Target, a DUF1579 domain-containing protein: MIKTKTYLVLFLMPLLVWSQDNKLDGFDNLVDKTWIAKGEWSNGYEFKQEVSYNYDLNKMIVVAKSKGFTNEAQTEYGSRNHGIRKYDAEKDTIEFWEFDVFGGVTQGTVEFKDMGIFYHCKYGKAMVSDCWEYVDDRTYKFTLGSYKDGQWKAVYLQAEFKLKEE

Starting binder: MDPDEPLSPEELEEIMADIKRLLYNNGPMEIMDDGDLERIIRRIARGFADDLDLTPAEREQLERAVDQYIEELKAARAQ

Structure prediction before any mutation:
Amino acid sequence: MIKTKTYLVLFLMPLLVWSQDNKLDGFDNLVDKTWIAKGEWSNGYEFKQEVSYNYDLNKMIVVAKSKGFTNEAQTEYGSRNHGIRKYDAEKDTIEFWEFDVFGGVTQGTVEFKDMGIFYHCKYGKAMVSDCWEYVDDRTYKFTLGSYKDGQWKAVYLQAEFKLKEE
Amino acid sequence: MDPDEPLSPEELEEIMADIKRLLYNNGPMEIMDDGDLERIIRRIARGFADDLDLTPAEREQLERAVDQYIEELKAARAQ
């Protein structure tokens, strides 16, 4: 009877799990860094929105945490969103959850396409997407809008995220 | 949906809540002046109107709700 095969199977199973590709590696340039949205400050506030990305749970997830204004009057600044990105092997999809400071959750899918990281979801019945498009290792172009059939049918907002030097 | 019937107050409130949630969840609003912010809100509202296939009368209802929201938002952001 072959006892050696039992040890070999157990030893190989963890390696096979870790040797499977990292479906979240499209986040690699973002992780362990903080990214700042900057633009023309016409309202007199010195402000920036910050987003930090990290792997967690042995790279099984990516966590994105943002800071910004937490109220409509823009008088309070703090944690705004806590986001999770996770590969679902059964569906062969990357899913995301964005938990916000207002007690809501937005859920959808992530797609790595061209130089972009696309998030696809719904707000009520409306389809909404955003994209972090790689420009260089220190710069992403952010687009929010309606993305259908490989095209932006409408663009609601664009911004630029720059790497925070620290 | 009947093309001649306007949005109920409940339906209008739900659409506005979704627009507001999108605005606050997904963008660096802090980098926009009031004019840019107004343009972004109107783009979202018109994009939602297209996705929901709203009638011209329903679009007018939504635009009036957006007008009111923008005035409230500008007042809240003023010193």

Every structure and outcome here is a computational prediction about the interface, not a measurement.

## Variant 1: I44R

Q: Is I44R, in the binder's second helix, expected to raise or lower affinity?

A: It is expected to lower it sharply. I44 rests against target Y156, and with arginine the binder cannot be placed reliably. A charge probably suits this hydrophobic contact poorly. The starting binder remains the working design.

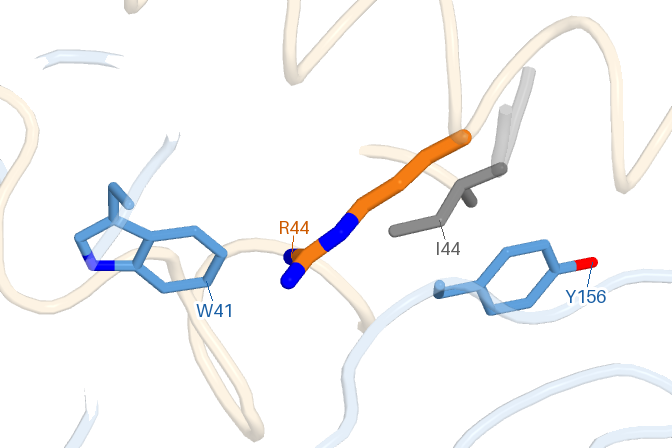
I44R near target W41 and Y156, with the old side chain gray, the new one orange and target residues blue. Throughout, dashed lines are the polar contacts of just the one model drawn; the text goes by what most predictions agree on, which may be fewer bonds.

## Variant 2: Y24R

Q: Is Y24R, in the first helix, worth making?

A: Probably, yes: a gain in binding is predicted. Arginine keeps the contact with target F102 and the backbone hydrogen bond to target R80. Packing against target E72 and some contacts elsewhere disappear, so the contacts do not explain the gain. Y24R joins the working design.

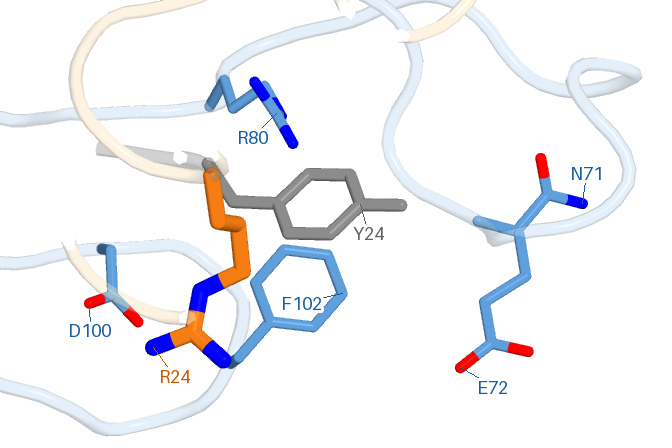
Y24R among target E72, R80, D100 and F102.

## Variant 3: M32K

Q: Does M32K, in the binder's loop, gain or lose affinity against the working design?

A: Neither, by prediction. Methionine touches target W41, whereas lysine touches target E46, suggesting that the methionine contact is replaceable. The mutation is not kept.

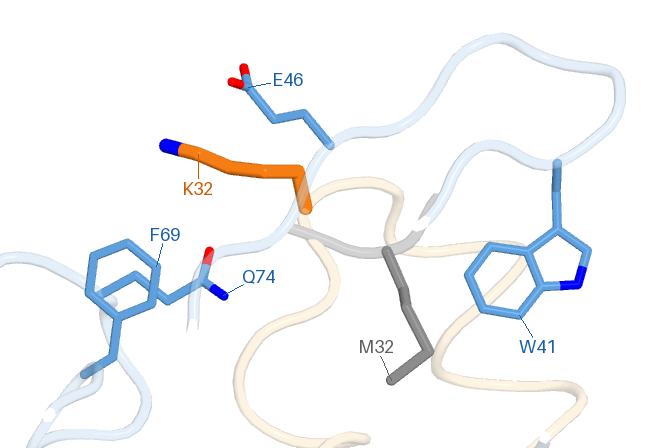
M32K with target W41 and E46.

## Variant 4: R24E+M32I+D36N+F48L

Q: Does R24E+M32I+D36N+F48L strengthen the binder's hold?

A: No, predicted binding gets far weaker. Binder E24 puts a negative charge near target E72, and L48, in the second helix, only grazes the patch that phenylalanine covers. Packing on target W41 and hydrogen bonds to target S42 also fade, and the binder shifts. Any of these could contribute.

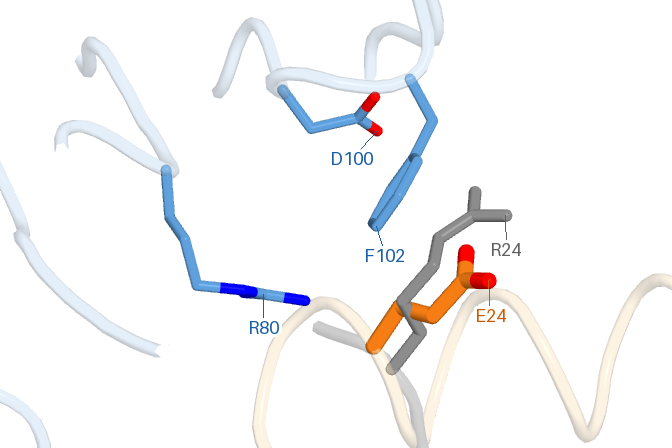
R24E near target R80, D100 and F102.

## Variant 5: N25D+I31Q+M32P+R43T

Q: Would N25D+I31Q+M32P+R43T make a stronger or a weaker candidate?

A: Neither; it is predicted to be equivalent and is not kept. Binder D25 retains a hydrogen bond to target Y123 but loses one to target T106 and sits near the like charge of target D100. Loop positions 31 and 32 lose steady contact, while binder T43 still meets target Y156.

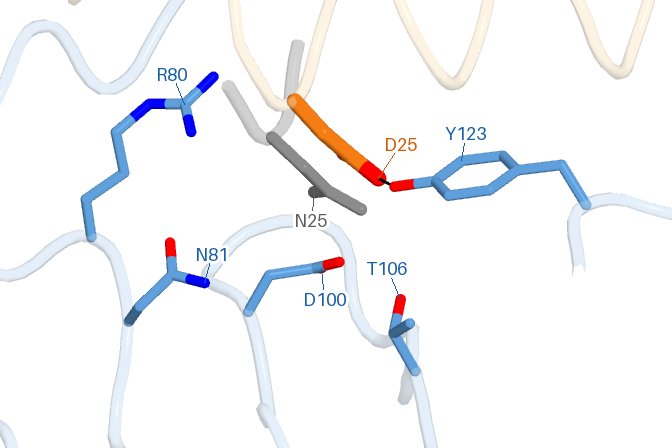
N25D among target R80, D100, T106 and Y123.

## Variant 6: D33E+R43L+F48P+L52I

Q: Any binding penalty from D33E+R43L+F48P+L52I?

A: Yes, a large predicted one. Binder P48 and I52 reach only target A126, giving up their contacts with target Y123, V128 and K125. Proline may also distort the second helix, though its effect is not isolated.

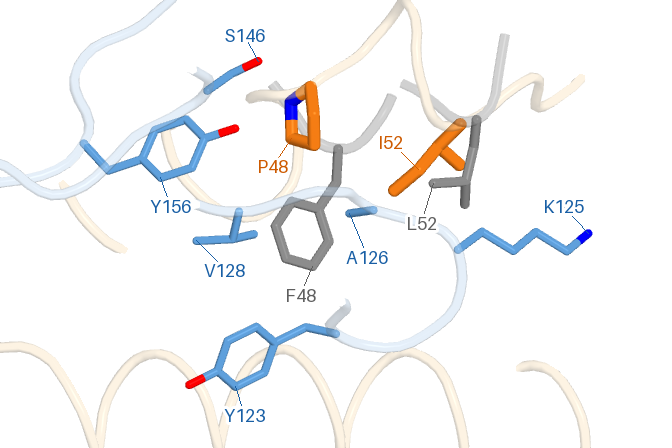
F48P+L52I beside target Y123, K125, A126 and V128.

## Variant 7: R24Y+E30R+R43A+I44V

Q: Should we expect R24Y+E30R+R43A+I44V to enhance or reduce affinity?

A: Expect a steep reduction. Binder position 24 leaves target F102, and loop position 30 trades a salt bridge with target R80 for one with target E72. Binder V44 still lies against target Y156, but A43 hardly reaches it. No single cause can be picked out.

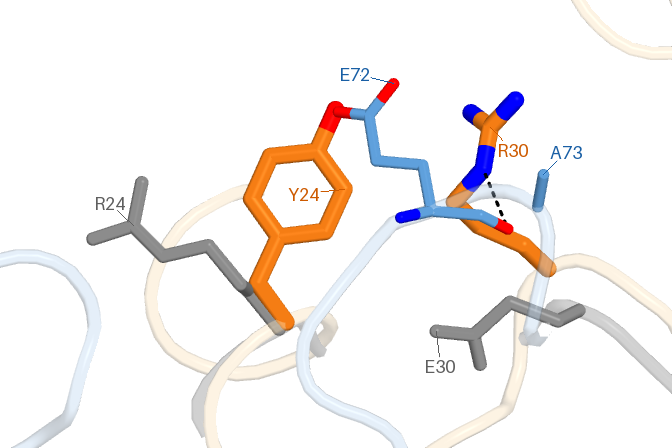
E30R+R24Y near target E72 and A73, with the old binder overlaid on the new pose.

## Variant 8: E30N

Q: What about E30N in the loop: is it worthwhile?

A: Not for binding, where no change is expected. Asparagine loses the salt bridge to target R80 but forms hydrogen bonds with the backbone of target K48 and F69, which may compensate. The working design keeps E30.

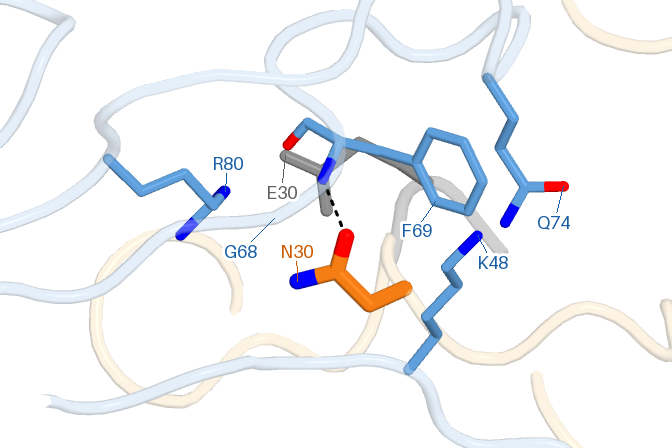
E30N near target K48, F69 and R80, with the old binder overlaid on the new pose.

## Variant 9: R21S+L22F+G27L+P28G

Q: Can you tell whether R21S+L22F+G27L+P28G loses or gains affinity?

A: It loses a great deal of predicted affinity. In the binder's first helix, S21 drops the hydrogen bond to target T106, while F22 keeps leucine's neighbours. Binder G28 gives up proline's packing against target W41 and F47 and may loosen the loop.

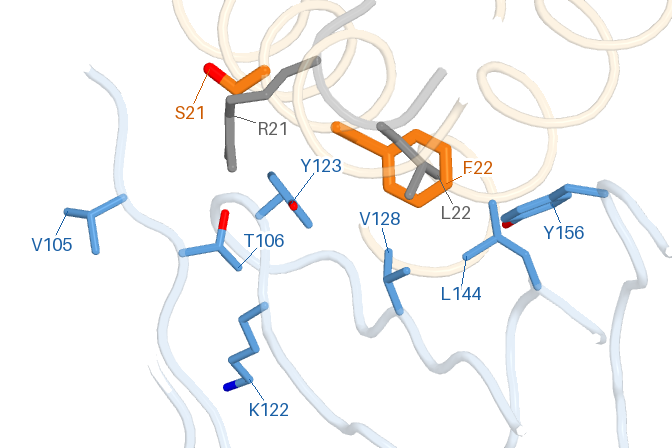
L22F+R21S with target T106, Y123, V128, L144 and Y156.

## Variant 10: E30S

Q: Does E30S tighten the binder's grip?

A: No, modelled binding stays roughly where it is, and the mutation is left out. Serine merely brushes target Q74, giving up target F69 and the salt bridge to target R80. That bridge therefore seems dispensable.

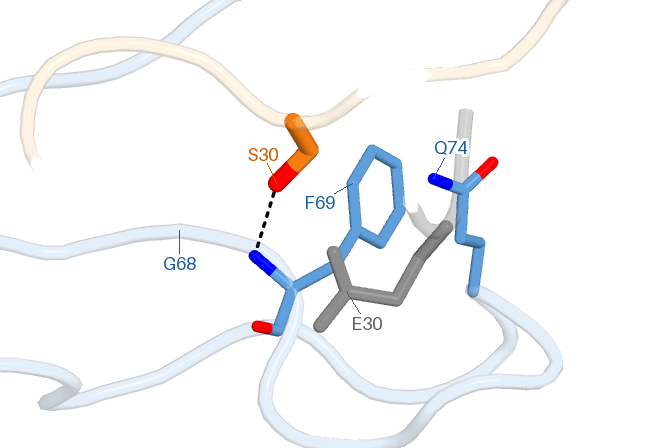
E30S near target G68, F69 and Q74, with the old binder overlaid on the new pose.

## Variant 11: L22Y

Q: Is the binder a stronger or a weaker candidate with L22Y?

A: Weaker, the prediction suggests. Tyrosine meets the same target residues as leucine (Y123, V128, L144 and Y156), but binder R21 loses its hydrogen bond to target T106 and the loop sheds contacts. The larger, more polar side chain may fit this hydrophobic pocket awkwardly.

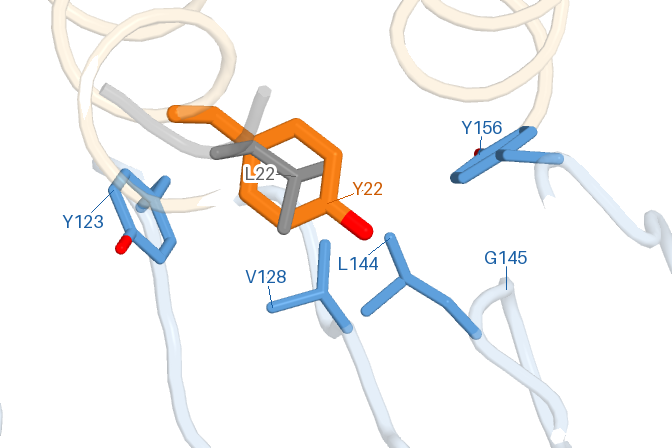
L22Y among target Y123, V128, L144 and Y156.

## Variant 12: F48Q

Q: Does F48Q carry a binding penalty?

A: Yes, a heavy one is predicted. Phenylalanine lies across target Y123, A126 and V128, which glutamine scarcely touches. This mutation comes alone, and it suggests that the patch needs a broad nonpolar partner.

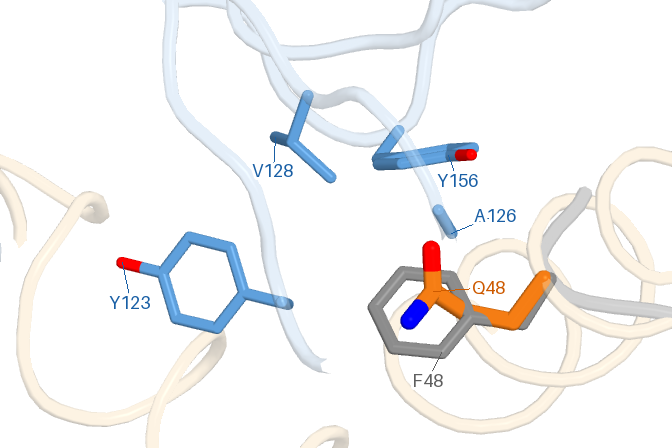
F48Q facing target Y123, A126, V128 and Y156.

## Variant 13: R21L+I31S+I44V+F48L

Q: Is R21L+I31S+I44V+F48L expected to help or hurt affinity?

A: It is expected to hurt badly. Binder L21 cannot hydrogen-bond to target T106, S31 loses target F47, and L48 meets target Y156 instead of phenylalanine's patch. Hydrophobicity alone may not suffice at position 48, although the other mutations cloud that reading.

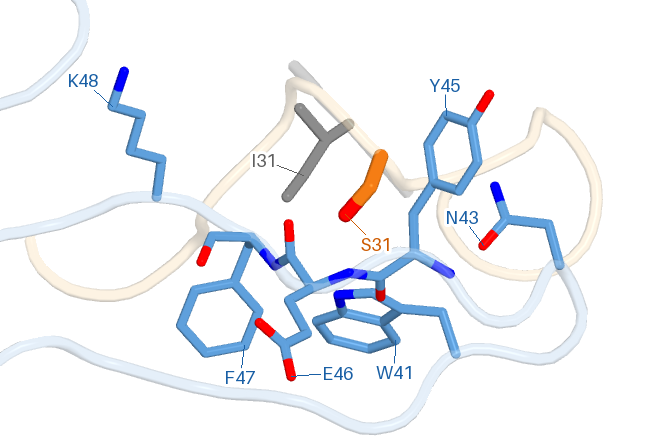
I31S near target W41, Y45, E46 and F47.

## Variant 14: P28L+E30Q+I31Q+M32K

Q: Is changing the loop with P28L+E30Q+I31Q+M32K worth it?

A: Probably, yes: binding is predicted to improve. Binder L28 meets target L157 in place of W41 and F47. Binder Q30 loses the salt bridge but nestles against target F47, F69 and Q74, with hydrogen bonds to target Q74 and the target backbone at K48. Binder Q31 lies against target W41 and Y45, while K32 has no steady partner. The loop may fit better as a whole, and all four mutations enter the working design.

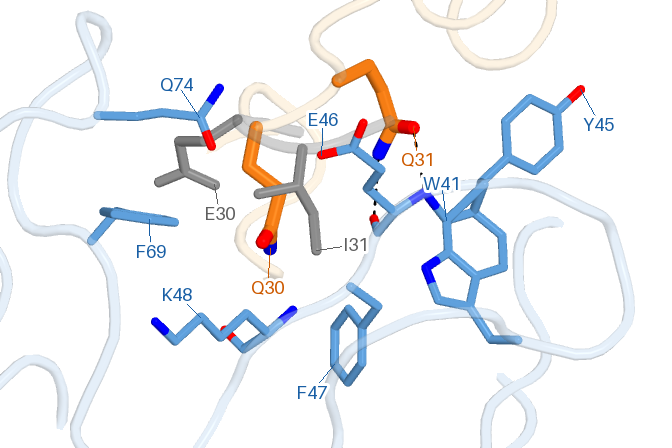
E30Q+I31Q among target W41, Y45, F47, K48, F69 and Q74.

## Variant 15: R24V+Q30H+Q31M+K32N

Q: Relative to this working design, does R24V+Q30H+Q31M+K32N gain or lose affinity?

A: It is predicted to lose affinity. Binder V24 keeps arginine's contacts, but H30 retains only target Q74, and M31 leaves target W41 and Y45. New backbone hydrogen bonds to target E72 and N43 apparently do not compensate.

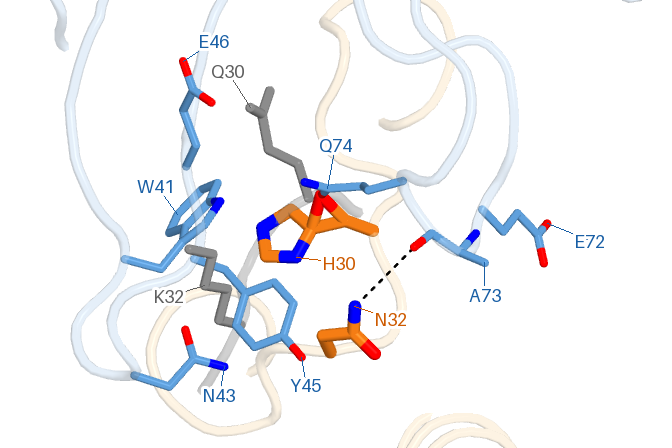
Q30H+K32N near target W41, N43, E72 and Q74.

## Variant 16: L22M+D36P+F48I+L52Y

Q: Does L22M+D36P+F48I+L52Y make the binder hold on more firmly?

A: No, computed binding is much weaker. Binder M22 loses target L144, and I48 keeps only target A126. Binder Y52 adds a hydrogen bond to the backbone of target K125, but the thinner hydrophobic packing plausibly outweighs it.

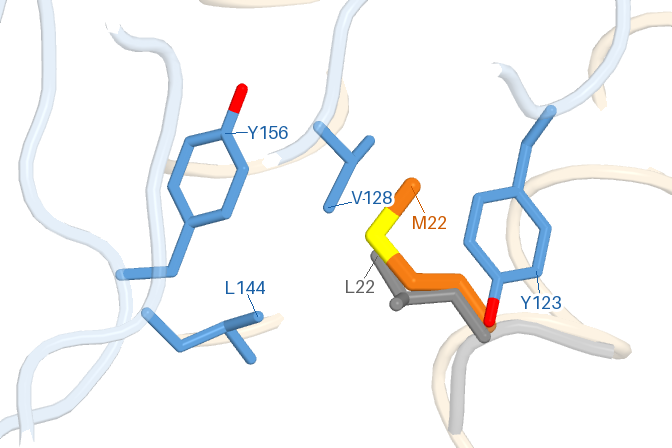
L22M with target Y123, V128, L144 and Y156.

## Variant 17: R24F+Q30N+D36A+R43T

Q: Would R24F+Q30N+D36A+R43T give a stronger or a weaker binder?

A: Weaker, according to the prediction. Binder F24 trades target F102 for E72, and T43 only skims target Y156. Binder N30 keeps just target Q74, perhaps because asparagine is too short in this version of the loop.

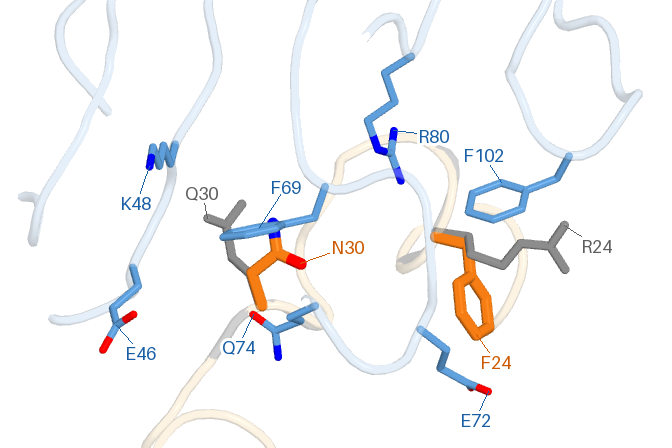
Q30N+R24F near target K48, F69, E72, Q74, R80 and F102.

## What the target wants

The best design carries Y24R+P28L+E30Q+I31Q+M32K and is predicted to bind far better than the start: MDPDEPLSPEELEEIMADIKRLLRNNGLMQQKDDGDLERIIRRIARGFADDLDLTPAEREQLERAVDQYIEELKAARAQ

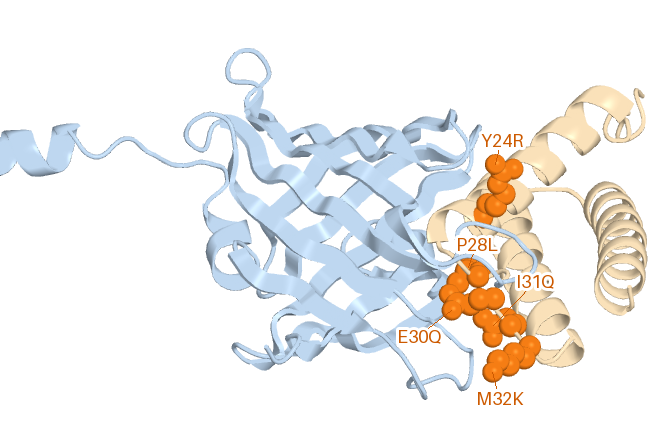
The final complex, with the target pale blue, the binder pale orange and the side chains that differ from the start as orange spheres.

The predictions favor a hydrophobic core of binder L22, I44 and F48 against target Y123, A126, V128, L144 and Y156. Leucine suits position 22, isoleucine position 44 and phenylalanine position 48. Every variant altering one of them fares worse, and single mutations argue specifically against tyrosine at 22, arginine at 44 and glutamine at 48.

Around that core, they favor arginine over tyrosine at binder position 24, beside target F102. In the loop they favor L28, Q30 and Q31, introduced together with K32: leucine meets target L157, and the glutamines lie along the target's aromatic residues. Binder position 32 appears tolerant, and position 30 needs no salt bridge. The loop thus offers room for change, while trading away the helices' hydrophobic packing is best avoided.